The starting design is a 66-residue minibinder that rests its first and third helices against a mostly helical patch of CheY from Cyanophyceae.

Target sequence: MANILVVDDSSLYLELARQALVDHGHQVELANNGQEALQSVANKKPDLILLDIVMPEMNGYDVLRSLKKSAENATIPVILCSTKGEDFDKYWGLKQGANAYLTKPYEPTELLLLVQEQLTAARNS

Starting binder: MSLKERRKKEAMIKMLDAFSAIVEANGGGISREAFEEWVRESSKIALDMDEFKKFVKRIKKQFFGQ

Co-folded model of the target and the binder:
């Protein structure tokens, strides 16, 4: 069980991710924009963040950059999420400090596997 | 992975590592002039111009637009 923050401006993807993660025994916090996400992290440090890239005003890369500025928050594993899943996008996301990349649309089992991999990697580091 | 696919990936990595280094050296940003130079140099080695052009549009938005 982990505390997972899901950040997405789509209520559909927020609910899909919440349902899959809760059904698998995780606690889930939701944010529907980048500012809300940063406030949520400041309030309670999550064990992992699922972070949508394309959001109005403060996109996922802005959030990721802000997280990496803080030594405390820089270690939180981040899975980026996007409809853009070309090799350029994936490599760029990893260079920006993300730990994994999840392409929309995704199956709940794909999300769960990736989350477990990143939680395990974070614990064994 | 075919030789063609490996060469595409190697070119992509080279282009994006160079871009990342420029952005890091500039504290997370890039001047318009440096960006345009990076586009020109990357165009010489890009093996998938359609995907490169799509990515350039997205990255331009990240650094210069909303």
């Amino acid at each position: 069980m982990a505390n997972i923050l899901v950040v997405d401006d789509s209520s559909l993807y927020l609910e899909l991710a919440r349902q899959a993660l809760v059904d698998h025994g995780h606690q889930v916090e939701l944010a529907n924009n980048g500012q809300e996400a940063l406030q949520s992290v400041a309030n309670k440090k999550p064990d992992l963040i699922l972070l949508d890239i394309v959001m109005p005003e403060m996109n996922g890369y802005d959030v990721l950059r802000s997280l990496k500025k803080s030594a405390e928050n820089a270690t939180i594993p981040v899975i980026l999420c996007s409809t853009k899943g070309e090799d350029f996008d994936k490599y760029w996301g990893l260079k920006q400090g993300a730990n994994a990349y999840l392409t929309k649309p995704y199956e709940p089992t794909e999300l769960l596997l990736l989350v477990q991999e990143q939680l395990t990697a974070a614990r064994n580091s | 992975m075919s030789l063609k696919e490996r060469r595409k990936k190697e070119a992509m990595i080279k282009m994006l590592d160079a871009f990342s280094a420029i952005v890091e050296a500039n504290g997370g940003g890039i001047s318009r002039e440096a960006f345009e130079e990076w586009v020109r140099e990357s165009s010489k080695i890009a093996l998938d111009m359609d995907e490169f052009k799509k990515f350039v549009k997205r990255i331009k938005k990240q650094f210069f637009g909303q």

Nothing here is measured: the structures are predicted, and every binding outcome is computed from their interfaces.

The binder's hydrophobic side chains gather around the target's Phe88, Tyr91 and Trp92. Nearby, binder Asp17 forms a salt bridge with target Lys95, and binder Arg58 with target Asp89. Each mutant is compared with the parent sequence, meaning the best design up to that point.

What does D17A/F19Y do in the binder's first helix?

Prediction: Affinity decreases, and the parent sequence stays. Binder Asp17 hydrogen-bonds to target Tyr91 as well as pairing with Lys95, while binder Phe19 lies against target Trp92. Alanine cannot make those polar interactions, and tyrosine adds a hydroxyl to a hydrophobic contact. Either could hurt, but the mutant has no reliably modelled pose and the effects cannot be separated.

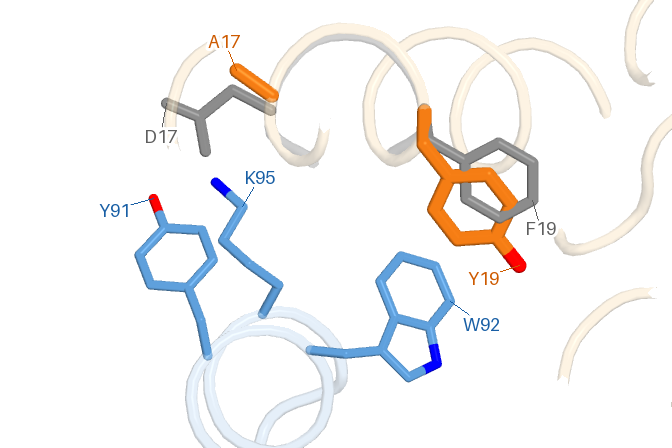
D17A/F19Y laid onto the parent's pose, with old side chains in gray, new ones in orange, and target Tyr91, Trp92 and Lys95 in blue. The close-ups each come from a single predicted structure, whose polar contacts are dashed; the discussion ignores those that don't recur across predictions.

How does E51A, in the third helix, fare?

Prediction: Affinity increases greatly, and E51A is carried forward. Binder Glu51 touches target Phe88 but also puts its negative charge close to target Glu86. Alanine keeps the contact with the ring and has no charge, so relief of repulsion is the likely explanation.

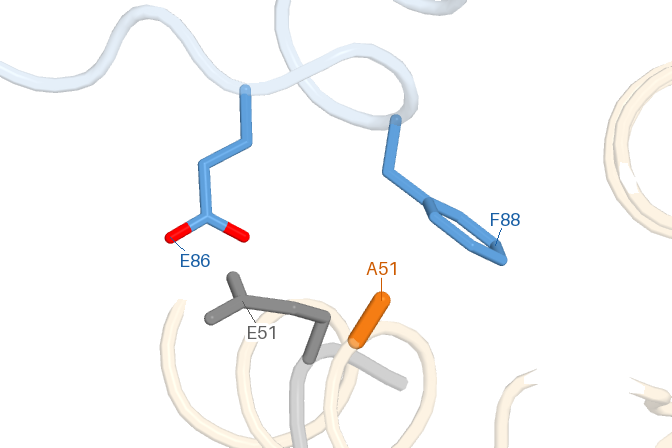
E51A beside target Glu86 and Phe88.

What happens with Q62V, near the end of that helix?

Prediction: A large decrease in affinity rules this mutant out. In the current parent, binder Gln62 leans on target Tyr61. Valine keeps that contact and adds a backbone hydrogen bond with target Asn59, while binder Phe55 reaches target Asp89. These contacts do not explain the loss.

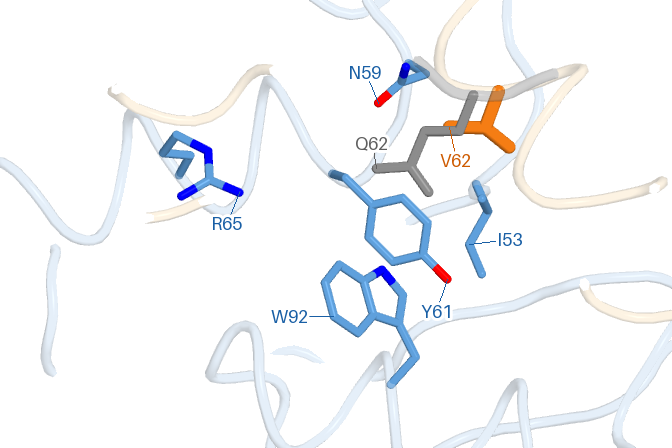
Q62V among target Asn59, Tyr61, Arg65 and Trp92.

What about G28E, in a binder loop?

Prediction: Affinity decreases sharply, so glycine stays. Binder Gly28 only grazes target Arg65. A glutamate might seem a natural partner for that arginine, but the mutant cannot be placed on the target with confidence. One possibility is that the loop needs a backbone shape that glycine adopts more easily.

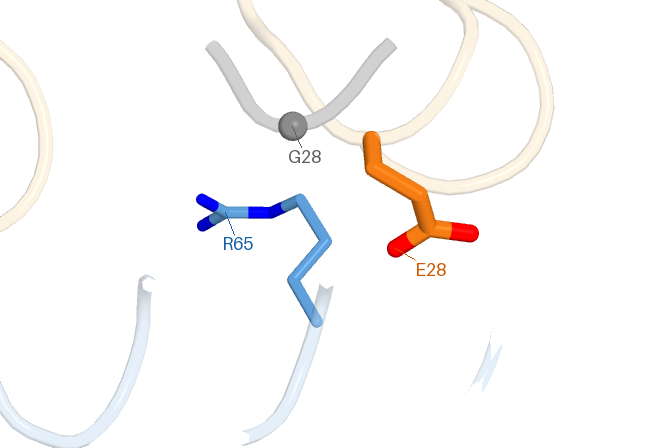
G28E near target Arg65.

How does L16V affect the middle of the interface?

Prediction: Affinity increases, and L16V joins the parent sequence. Like leucine, the binder's new valine touches target Phe88, Tyr91 and Trp92, and elsewhere binder Arg58 gains packing against target Asp89. A somewhat different fit among the rings may let the surfaces settle together better.

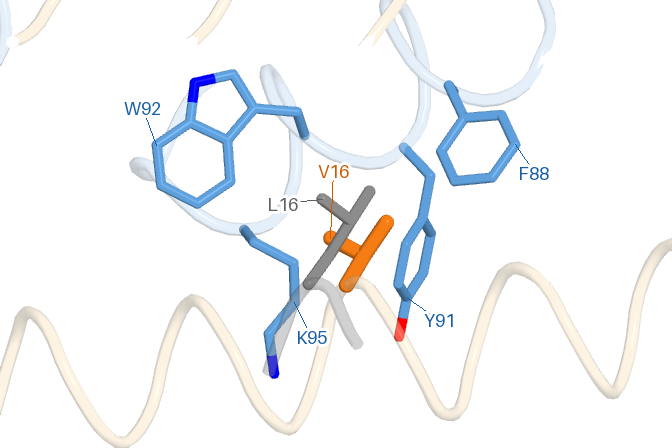
L16V with target Phe88, Tyr91, Trp92 and Lys95.

Next door, what does D17T do?

Prediction: Affinity decreases steeply, and aspartate is retained. Threonine just brushes target Tyr91, giving up both the hydrogen bond to it and the salt bridge to Lys95. A bridge between binder Lys54 and target Glu86 disappears too. The carboxylate at position 17 appears important, which is consistent with the earlier D17A/F19Y result.

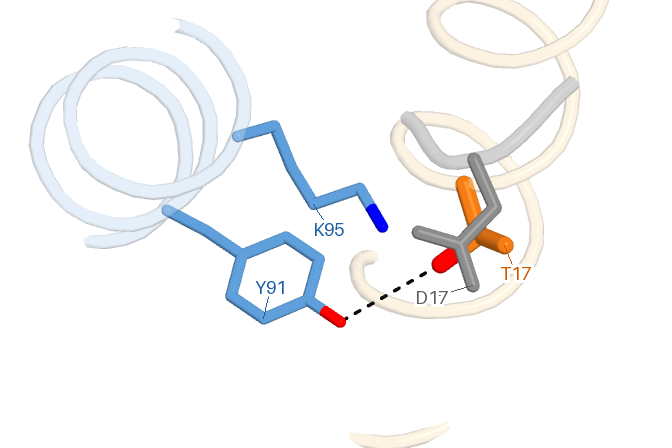
D17T facing target Tyr91 and Lys95.

Does K54R, exchanging one positive residue for another, matter?

Prediction: It increases affinity and is kept. Either side chain on the binder's third helix forms a salt bridge with target Glu86, but in the mutant binder Arg58 pairs with that glutamate as well. Arginine's broad charged group may support a better network around the acid.

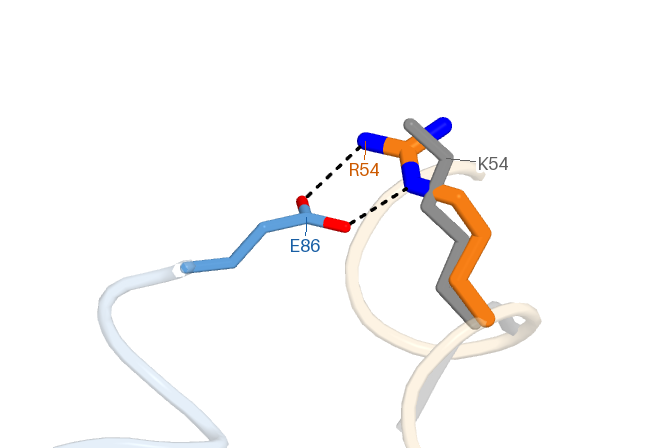
K54R alongside target Glu86.

What follows from M12F in the first helix?

Prediction: There is a large decrease in affinity, so methionine remains. Binder Met12 spans target Asp87, Phe88 and Tyr91. Phenylalanine loses Tyr91, and binder Phe52 also comes away from target Phe88. A rigid ring probably cannot follow this surface as flexible methionine does.

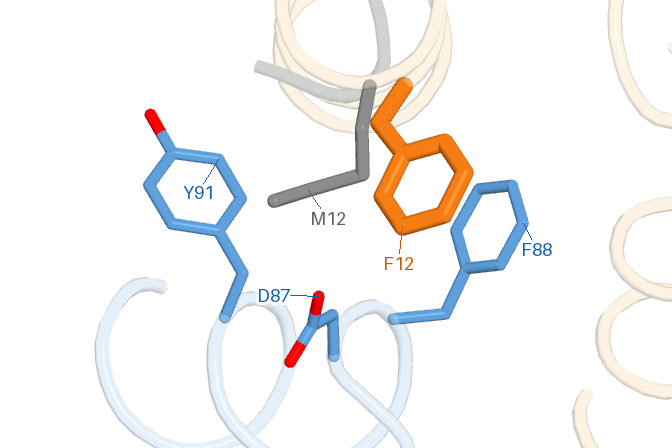
M12F with target Asp87, Phe88 and Tyr91.

How does the third helix respond to F52L?

Prediction: Affinity is essentially unchanged, and the parent keeps Phe52. Both side chains rest against target Phe88, suggesting that this contact can be hydrophobic without being aromatic.

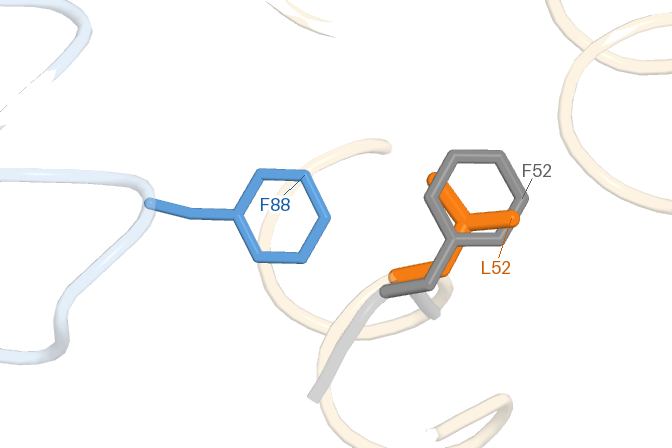
F52L next to target Phe88.

One helical turn along, what does F55D do?

Prediction: Affinity decreases greatly, and the mutation is dropped. Binder Phe55 touches target Phe88 and Trp92, whereas aspartate loses Trp92 and brings a negative charge near Glu86. Packing also shifts around target Phe88, which loses binder Met15 and Ala51 and gains Phe19 and Trp38. Lost hydrophobic coverage and charge repulsion probably both contribute.

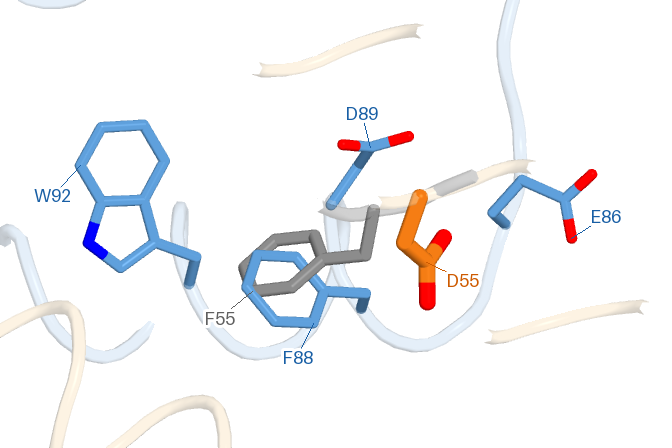
F55D amid target Glu86, Phe88, Asp89 and Trp92.

What comes of changing both interface helices with F19L/I59L?

Prediction: Affinity increases, and both mutations enter the parent sequence. Binder positions 19 and 59 contact target Trp92 before and after. The leucines may fit its ring more comfortably, but the unchanged partners offer no clear explanation, and neither mutation can be credited alone.

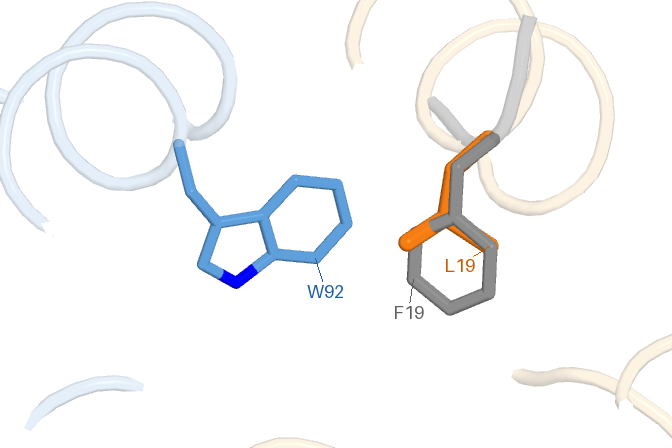
F19L against target Trp92.

And the pair I13W/Q62H?

Prediction: This mutant decreases affinity and is set aside. At binder position 13, tryptophan preserves the contact with target Tyr91. Binder Gln62, which in this parent touches and hydrogen-bonds to target Trp92, gives way to a histidine that keeps Tyr61 but bonds to Asn59 instead. The cost could come from the bulky tryptophan, the histidine or both.

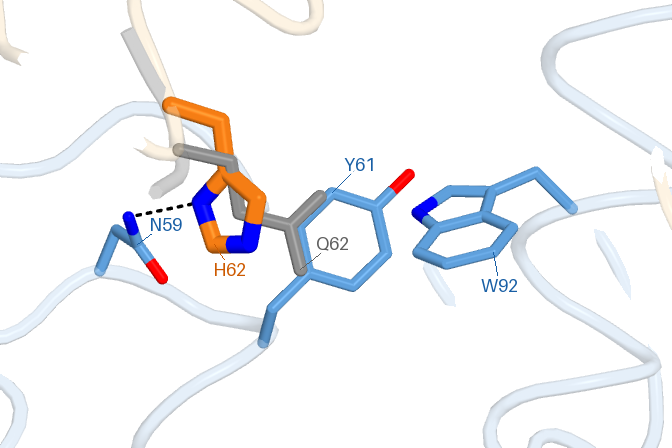
Q62H with target Asn59, Tyr61 and Trp92.

What does I13M do by itself?

Prediction: Affinity holds about level, so Ile13 stays in the binder. Methionine meets target Tyr91 as isoleucine does, and seems to be an equivalent hydrophobic partner.

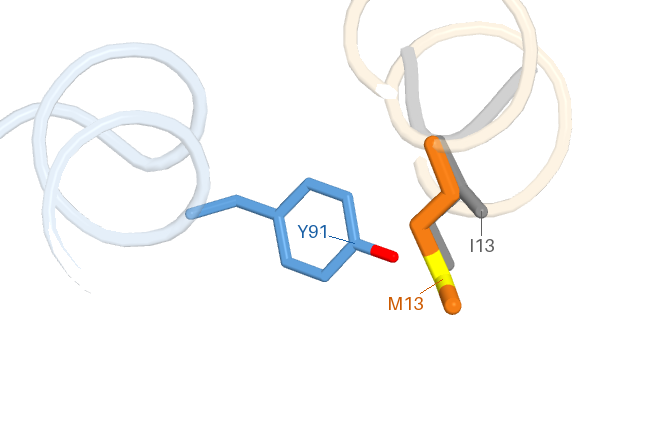
I13M beside target Tyr91.

What if I13E puts a charge there?

Prediction: Again affinity hardly changes, and the parent sequence stands. Glutamate still lies against target Tyr91. Its carbon stem may supply the contact while the charged tip stays in water.

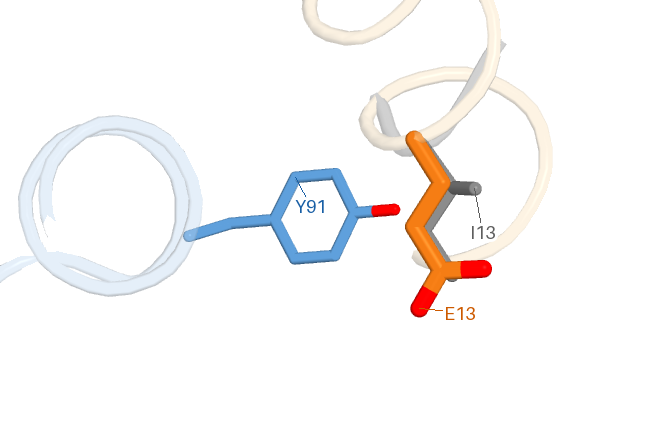
I13E beside target Tyr91.

How does Q62I compare with the parent?

Prediction: Affinity is about the same, and glutamine is retained. Isoleucine keeps target Tyr61, loses Trp92 and makes a backbone hydrogen bond with Asn59. Binder Ser20 gains a hydrogen bond to target Gln96, and binder Phe55 touches target Asp89, perhaps compensating. The bond to Trp92 thus looks dispensable. Valine made similar contacts and fared far worse, but in an earlier parent, so the surrounding sequence may matter.

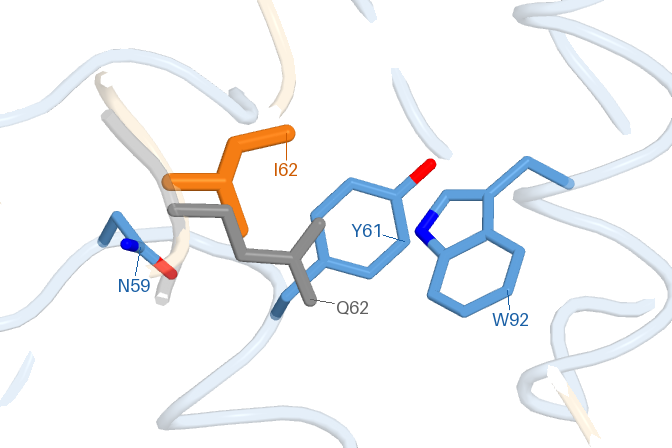
Q62I near target Asn59, Tyr61 and Trp92.

What does adding a carbon with V16I do?

Prediction: No appreciable change in affinity results, and valine stays. Isoleucine touches target Phe88, Tyr91 and Trp92 and extends to Lys95, while binder Asp17 loses its packing against Tyr91. The gain and loss may cancel.

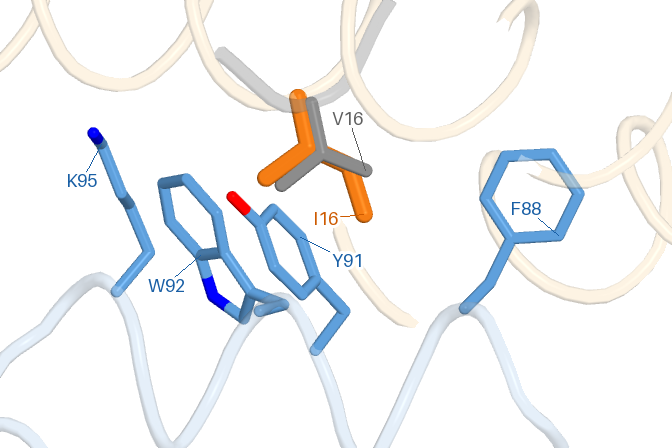
V16I among target Phe88, Tyr91, Trp92 and Lys95.

What happens when Q62E turns an amide into an acid?

Prediction: Affinity remains much the same, so the mutation is not adopted. Glutamate preserves the contacts with target Tyr61 and Trp92, including the hydrogen bond, and adds a salt bridge to Arg65. Binder Val16 and Ser20 also reach target Lys95 and Gln96, respectively. The cost of drawing a charge partly out of water may offset these additions.

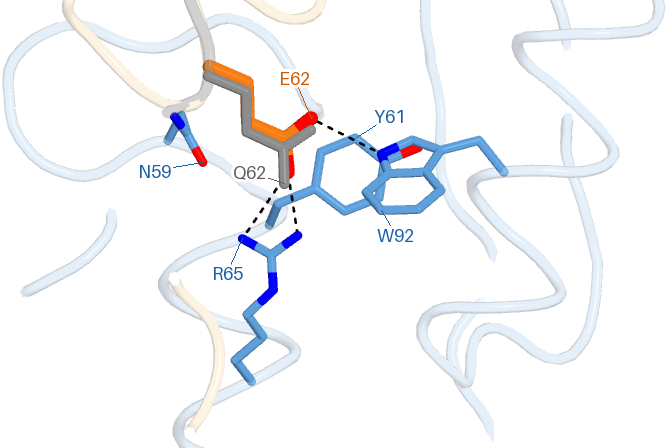
Q62E with target Asn59, Tyr61, Arg65 and Trp92.

The best design of the series carries L16V/F19L/E51A/K54R/I59L. Its predicted affinity is far higher than that of the start, and its interface is modelled with confidence.

Final binder: MSLKERRKKEAMIKMVDALSAIVEANGGGISREAFEEWVRESSKIALDMDAFKRFVKRLKKQFFGQ

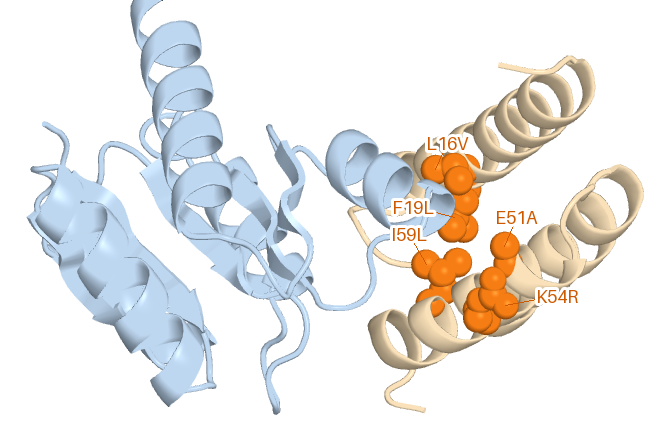
The whole final complex, with the target in pale blue, the binder in pale orange, and side chains that differ from the start as orange spheres.

Against this face of CheY, the predictions favor a well-fitted hydrophobic cover for target Phe88, Tyr91 and Trp92. On the binder, that means flexible methionine at 12, valine or isoleucine at 16, phenylalanine at 55, and leucines at 19 and 59 taken as a pair, supported by Met15, Phe63 and either phenylalanine or leucine at 52.

Around that core they favor complementary charges: binder Asp17 for target Lys95 and the Tyr91 hydroxyl, binder Arg54 and Arg58 for the acidic patch of target Glu86 and Asp89, and a small neutral residue at binder position 51. Position 13 accepts isoleucine, methionine or glutamate, and position 62 accepts glutamine, glutamate or isoleucine in the final sequence. The predictions argue against acids at 51 or 55 near target Glu86, phenylalanine at 12, removing the carboxylate at 17, glutamate in place of the loop's Gly28 and, at least in an early parent, valine at 62.